A lysine on one helix of the target, a dinitrogenase iron-molybdenum cofactor biosynthesis domain-containing protein, offered a binder two kinds of surface: a charged tip and a long hydrocarbon stem. Around it lay the site occupied by a 64-residue minibinder. The structures described here were computed, and every effect on binding was judged from a prediction model's assessment of the interface, with nothing measured.

Target sequence: MKICITSSGENLNSDIDPRFGRCNFFIFYDTDTKQYEAVENFWKEASGGAGIQAAQFVIQKGVKKVFTGRVGANAEMVLRKAGIEIVEASGKVDDIIKNC

Starting binder sequence: HNPMSEAEEEKLRMKEMMVDMYLEYMKMMQEEIKRNGNEEGEKALKRFNRKFDRMMEAVDDEDQ

This is the structural model for those sequences.
Amino acid sequence: MKICITSSGENLNSDIDPRFGRCNFFIFYDTDTKQYEAVENFWKEASGGAGIQAAQFVIQKGVKKVFTGRVGANAEMVLRKAGIEIVEASGKVDDIIKNC
Amino acid sequence: HNPMSEAEEEKLRMKEMMVDMYLEYMKMMQEEIKRNGNEEGEKALKRFNRKFDRMMEAVDDEDQ
């Protein structure tokens, strides 16, 4: 299963970034292979629409769950209609991974 | 002060319809890109995603 965690940095010991659309990094983790990818968020400084752009990106990655803090209403609608579970999370990225 | 009005319900329904059409379009585009390895398709998709986002925000602003 693939998951996404919004992160302040590219390392697994980074803090979870509570901002979904304007987070610094997306961490994509595959719970089957135990591999991860850190991707800098291209839309974190966009003039508008960061949440929907982030949701579209996460959907394209094929994730099933997003661990994050705040999600805008439009981004939430897109994620949920795509079948992605949104899990409110805080603390360290690797704490989420260890509990998978 | 007011509970959700008919106008707000109509706006929500419009946004839900827009998202439904968007997700169907995205699924179709992703399948096409997989079959053809089309870098131009990926760029077109990014442009469309940006436009869709602006359309959704415009509905929220009620300027439309």

That lysine was target Lys81. On the binder's first helix, Asp20 formed a salt bridge with it, Glu16, Val19 and Leu23 lay against it, and Lys15 hydrogen-bonded to target Asn74. The binder's second helix reached target Gly49, Ile52, Gln56 and Asn74. Each design below was made by substitution in the incumbent, the best binder up to that point, and compared with it.

## Design 1: positions 16 and 52

The pair p.Glu16Asp and p.Phe52Tyr ranked worse than the starting binder. Binder Glu16 had rested against target Met77 and Lys81, and binder Phe52 against target Ile52, but the variant could not be placed with confidence. Either the shorter acid or the added hydroxyl might have been responsible, and neither was kept.

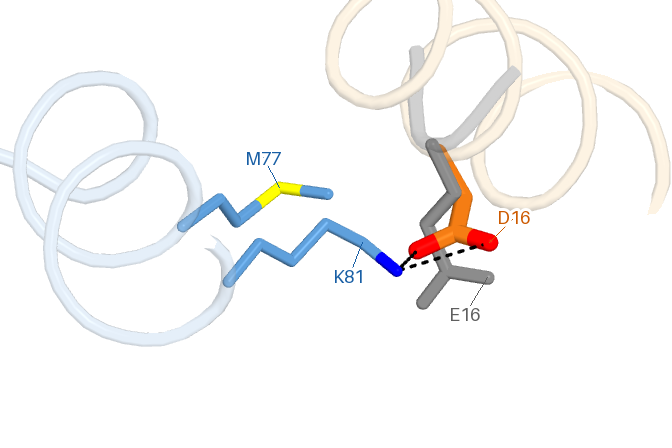
The p.Glu16Asp substitution beside target Met77 and Lys81, with the old side chain gray, the new one orange and target residues blue. Throughout, dashed lines are the polar contacts of just the one model drawn; the text follows the consensus of the predictions, so the two can differ.

## Design 2: position 15

With p.Lys15Phe, predicted affinity was far lower, and the starting binder stayed. Its lysine had hydrogen-bonded to target Asn74 while lying along target Met77; with phenylalanine, no reliable arrangement emerged. A rigid ring cannot donate that hydrogen bond, which may explain the loss.

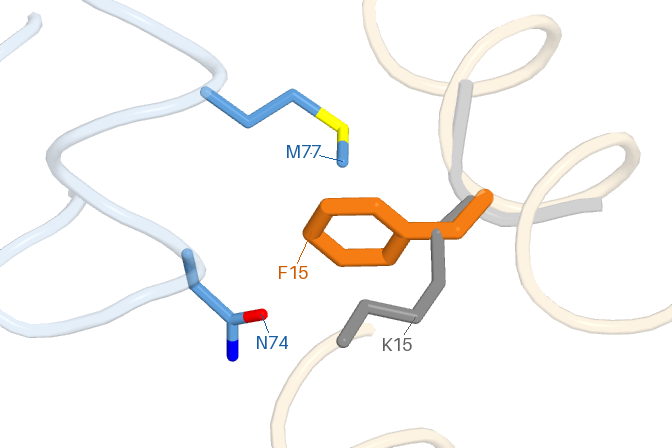
The p.Lys15Phe substitution with target Asn74 and Met77.

## Design 3: position 46

Predicted binding was improved by p.Lys46Gln, on the second helix. Where lysine had only grazed target Gln53, glutamine lay against target Trp43 and Gln53 and made a backbone hydrogen bond to the latter. Elsewhere, binder Tyr22 gained contact with target Val78, and binder Leu45 with target Gln56. The neutral amide may have let the helix settle more closely, and this design became the incumbent.

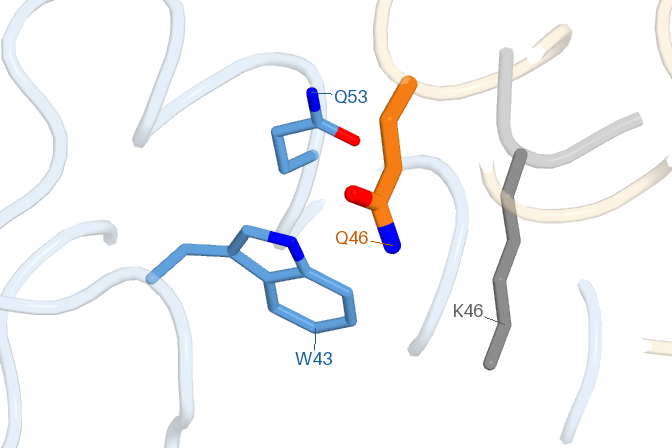
The p.Lys46Gln substitution with target Trp43 and Gln53.

## Design 4: position 49

The substitution p.Asn49Thr ranked better and was carried forward. In the incumbent, binder Asn49 had touched target Ile52 and hydrogen-bonded to target Gln53; threonine sat against target Gln53 and Gln56. Binder Phe52 now reached target Val78, and binder Asp60 hydrogen-bonded to target Asn74. In exchange, binder Tyr22 left target Val78, and binder Gln46 lost both target Trp43 and its backbone hydrogen bond. The compact, branched side chain seemingly favored a better overall seating.

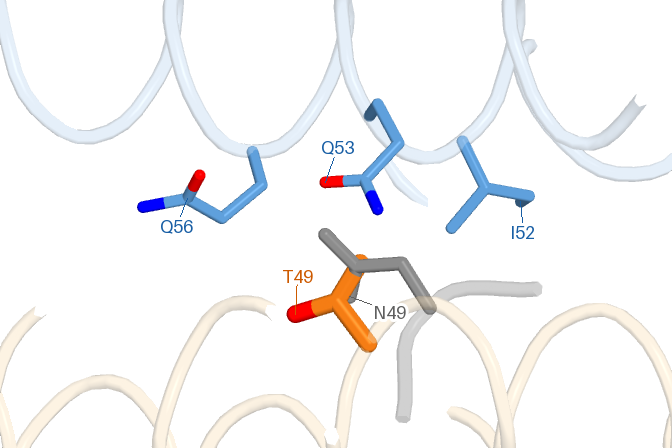
The p.Asn49Thr substitution among target Ile52, Gln53 and Gln56.

## Design 5: position 7

Predicted binding was essentially unchanged by p.Ala7Ile, which was not retained. Neither residue, early in the first helix, made a persistent contact with the target, so the added hydrocarbon presumably had nothing to bury itself against.

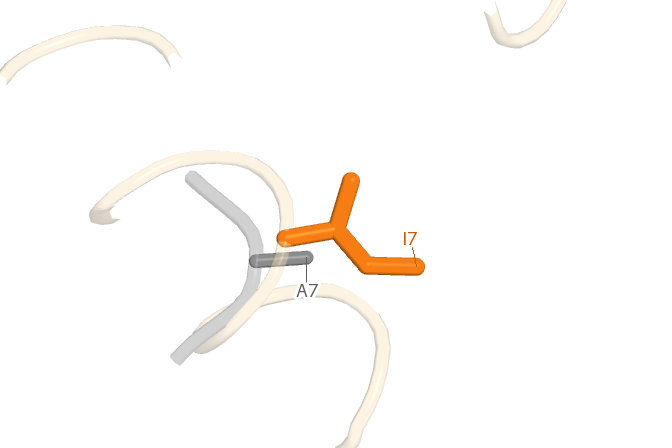
The p.Ala7Ile substitution, with no target residue near enough to draw.

## Design 6: position 46

A design carrying p.Gln46His ranked about level with the incumbent. Glutamine by now only brushed target Gln53, whereas histidine leaned on target Trp43. Contact between the two aromatic residues brought no evident advantage, and glutamine stayed.

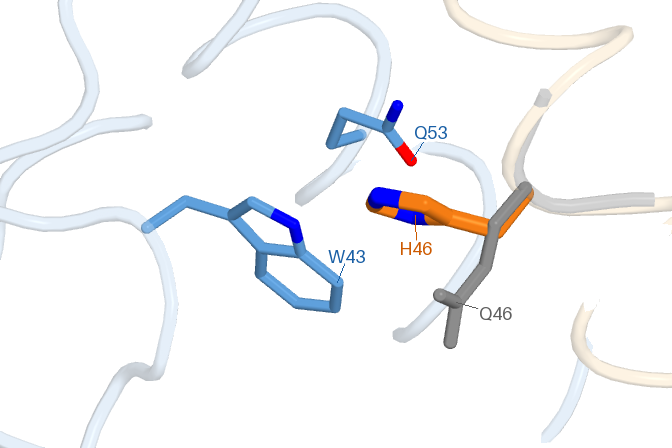
The p.Gln46His substitution near target Trp43 and Gln53.

## Design 7: positions 15 and 56

Together, p.Lys15Phe and p.Met56Gln were expected to hurt binding severely and were discarded. Binder Lys15 and Met56 had approached target Asn74 from different helices, the former by a hydrogen bond and the latter by packing. The variant's position on the target was uncertain. Since p.Lys15Phe alone had already ranked far worse, the effect of the glutamine could not be read.

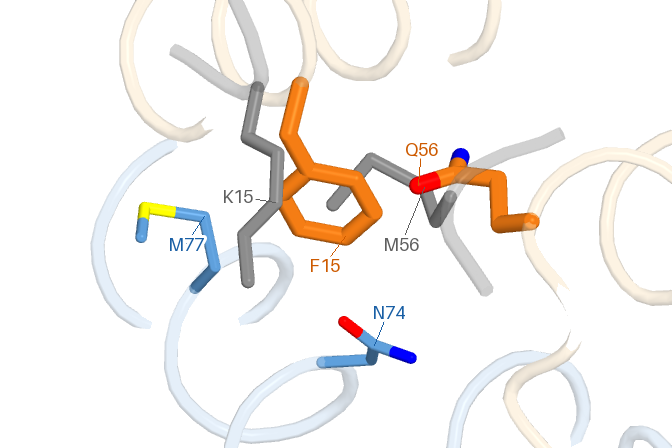
The p.Lys15Phe and p.Met56Gln substitutions with target Asn74 and Met77.

## Design 8: position 22

After p.Tyr22Lys, predicted binding was greatly reduced, so tyrosine remained. This first-helix residue had made only glancing contact with target Gln56, yet the lysine variant yielded no dependable complex. The contacts did not explain so large an effect; the ring may have supported the binder's own fold.

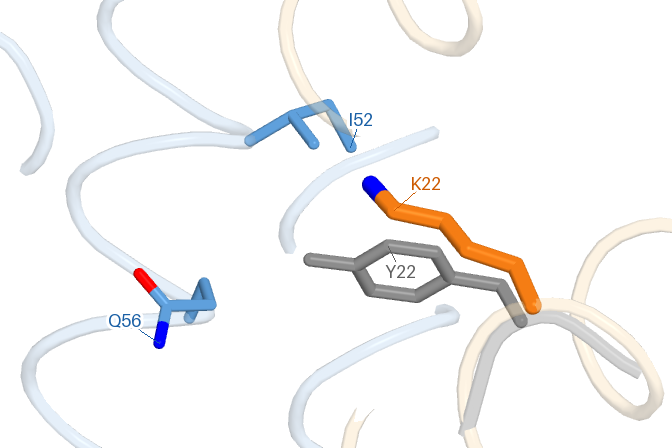
The p.Tyr22Lys variant laid onto the earlier design's pose, with target Ile52 and Gln56.

## Design 9: position 20

The substitution p.Asp20Val left predicted affinity about the same and was not adopted. Aspartate had lain against target Lys81 and paired with its charge, while valine scarcely reached it. The salt bridge apparently contributed little, as is common for ion pairs that must compete with water.

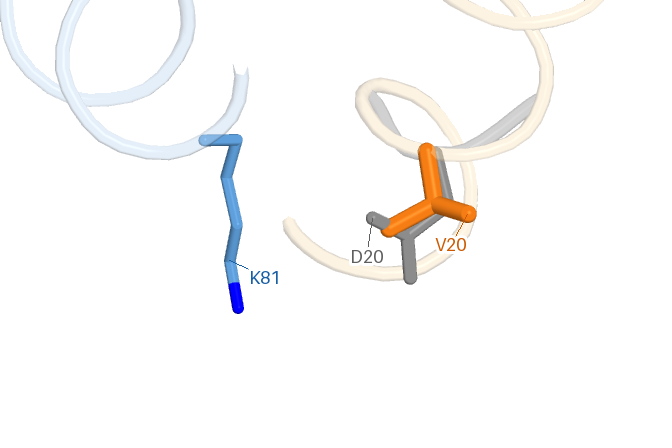
The p.Asp20Val substitution beside target Lys81.

## Design 10: positions 15 and 16

Combining p.Lys15Leu with p.Glu16Leu gave a far lower predicted affinity, and the incumbent stood. Both original residues had flanked target Met77, a plausible partner for leucine, but no trustworthy placement was found for the variant. Loss of the hydrogen bond to target Asn74 would fit every replacement of binder Lys15, although the second leucine could also have contributed.

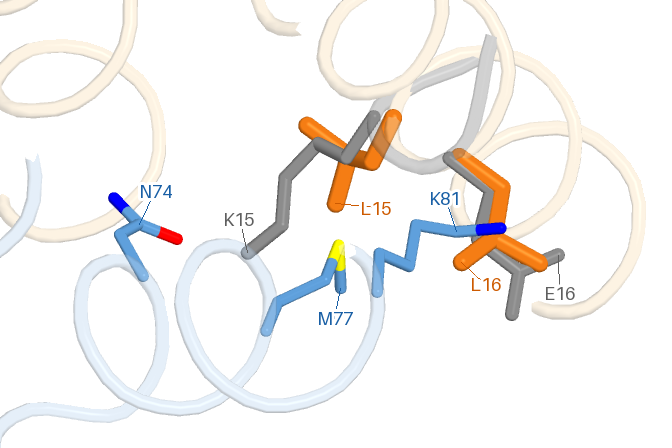
The p.Lys15Leu and p.Glu16Leu variant laid onto the earlier design's pose, with target Asn74, Met77 and Lys81.

## Design 11: position 52

On its own, p.Phe52Tyr ranked far worse and was rejected. Both rings contacted target Ile52 and Val78, so no change of partners accounted for the result. A likely reason was the hydroxyl, which is costly to strip of water and cannot hydrogen-bond to either aliphatic side chain. The same penalty may have operated in design 1.

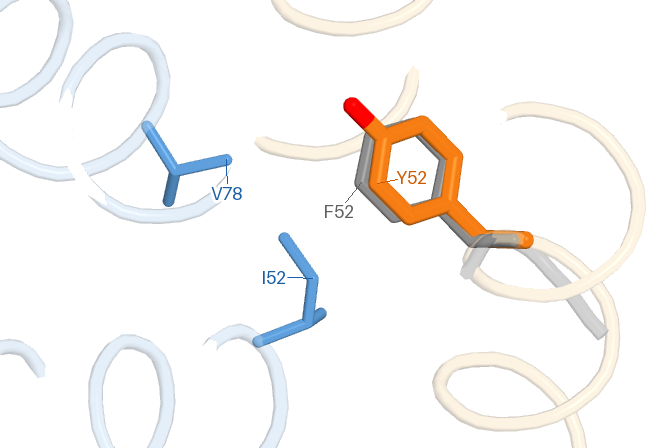
The p.Phe52Tyr substitution with target Ile52 and Val78.

## Design 12: position 16

With p.Glu16Gln, predicted binding was effectively unchanged, and glutamate was kept. Glutamine, of nearly the same length, preserved the contacts with target Met77 and Lys81. The negative charge therefore seemed dispensable despite the neighboring lysine, much as at binder position 20.

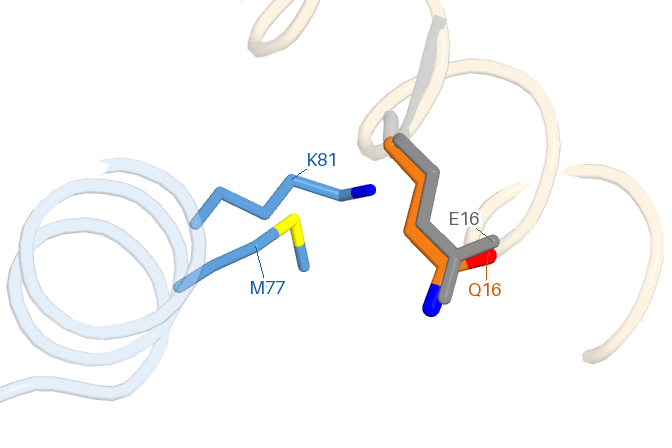
The p.Glu16Gln substitution beside target Met77 and Lys81.

## Design 13: position 60

The substitution p.Asp60Gly was expected neither to help nor to hurt, and it was not carried forward. Aspartate had hydrogen-bonded to target Asn74, whereas glycine had no lasting contact. This bond, near the binder's C terminus, may have been too exposed or mobile to matter much.

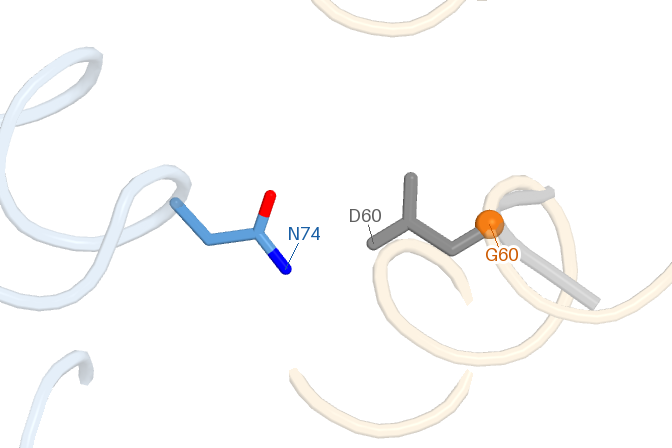
The p.Asp60Gly substitution near target Asn74.

## Design 14: position 49

Predicted affinity was much lower with p.Thr49Tyr, so threonine held its place. It had fitted against target Gln53 and Gln56, while the tyrosine variant had no well-defined binding mode. A position that accepted asparagine and preferred threonine probably lacked room for a large ring.

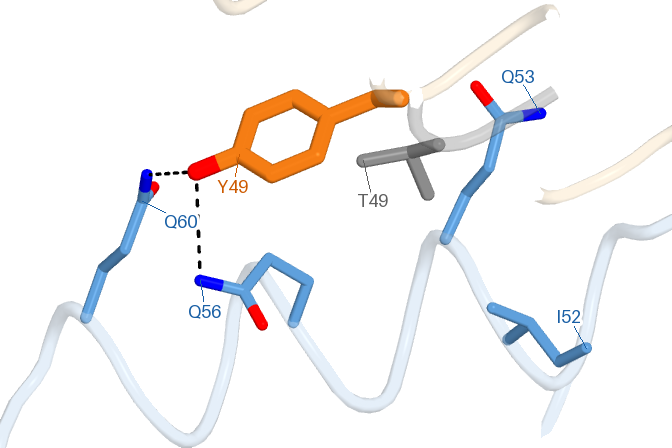
The p.Thr49Tyr substitution among target Ile52, Gln53, Gln56 and Gln60.

## Design 15: positions 50 and 53

The pair p.Arg50Lys and p.Asp53Ala improved predicted binding and gave a new incumbent. Binder Lys50 rested on target Gln53, which arginine had only skimmed. Binder Ala53 kept the aspartate's contact with target Ile52 and added target Gly49. Binder Glu57 also gained a hydrogen bond to that glycine's backbone, although binder Phe52 lost target Val78. A methyl group in place of a carboxylate may have allowed a closer approach to the target loop, but neither substitution was tested alone.

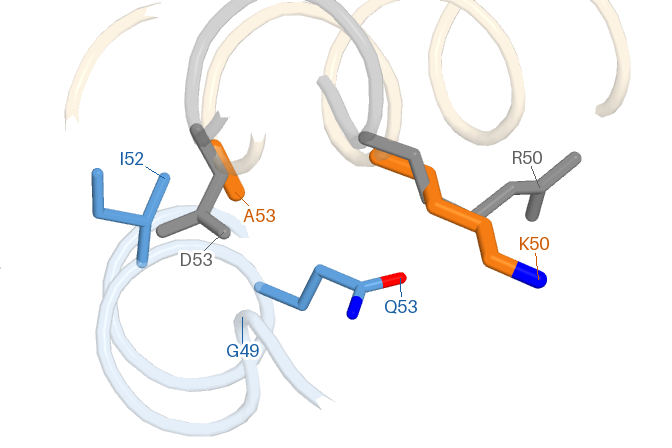
The p.Arg50Lys and p.Asp53Ala substitutions with target Gly49, Ile52 and Gln53.

## Design 16: position 27

A design with p.Lys27Arg ranked about the same as the incumbent and did not replace it. Lysine, on the first helix, had no consistent target contact, and arginine only just reached target Lys81. Exchanging one positive side chain for another at the rim seemed to matter little.

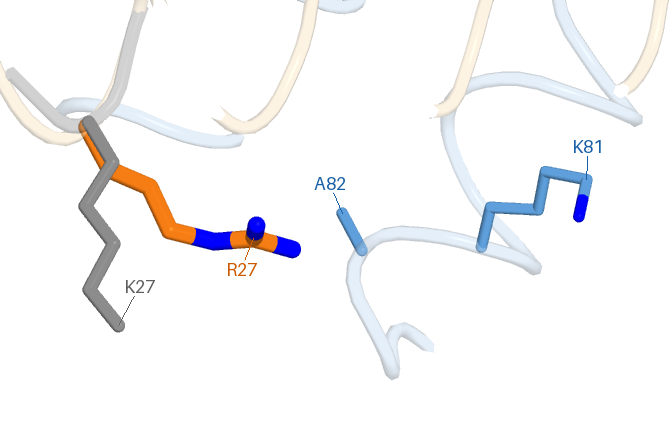
The p.Lys27Arg substitution near target Lys81 and Ala82.

## The binder and its site

The best binder overall was design 15, which carried p.Lys46Gln, p.Asn49Thr, p.Arg50Lys and p.Asp53Ala, all on the second helix. It ranked far better than the starting binder, and its interface was predicted with confidence.

Final binder sequence: HNPMSEAEEEKLRMKEMMVDMYLEYMKMMQEEIKRNGNEEGEKALQRFTKKFARMMEAVDDEDQ

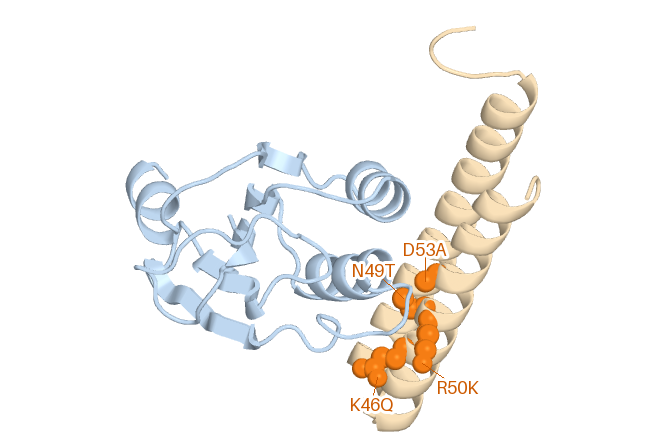
The whole final complex, with the target pale blue, the binder pale orange and the side chains that differ from the start as orange spheres.

On the binder's first helix, the predictions favored Lys15, able both to lie along target Met77 and to hydrogen-bond to target Asn74, and Tyr22, despite its sparse contacts. Binder Val19 and Leu23 covered the patch formed by target Met77, Val78, Lys81 and Ala82, and binder Met26 met target Gln56 and Ile59, though these three nonpolar residues were never varied. Either acid beside target Lys81 could lose its charge without evident cost.

On the second helix, the predictions favored a neutral polar residue at position 46, compact threonine at 49 and the wholly nonpolar ring of phenylalanine at 52, facing target Ile52. They also favored binder Lys50 and Ala53 as a pair, with the small side chain toward target Gly49. Binder Met56 spanned target Ile52 and Asn74, but its contribution was never isolated.

The changes to avoid, by these predictions, were a hydrophobic replacement for binder Lys15, lysine at 22, a bulky ring at 49 and a ring hydroxyl at 52. The substitutions tried at binder positions 7, 27 and 60 made little difference, and a modelled salt bridge or hydrogen bond did not by itself mark a position as important.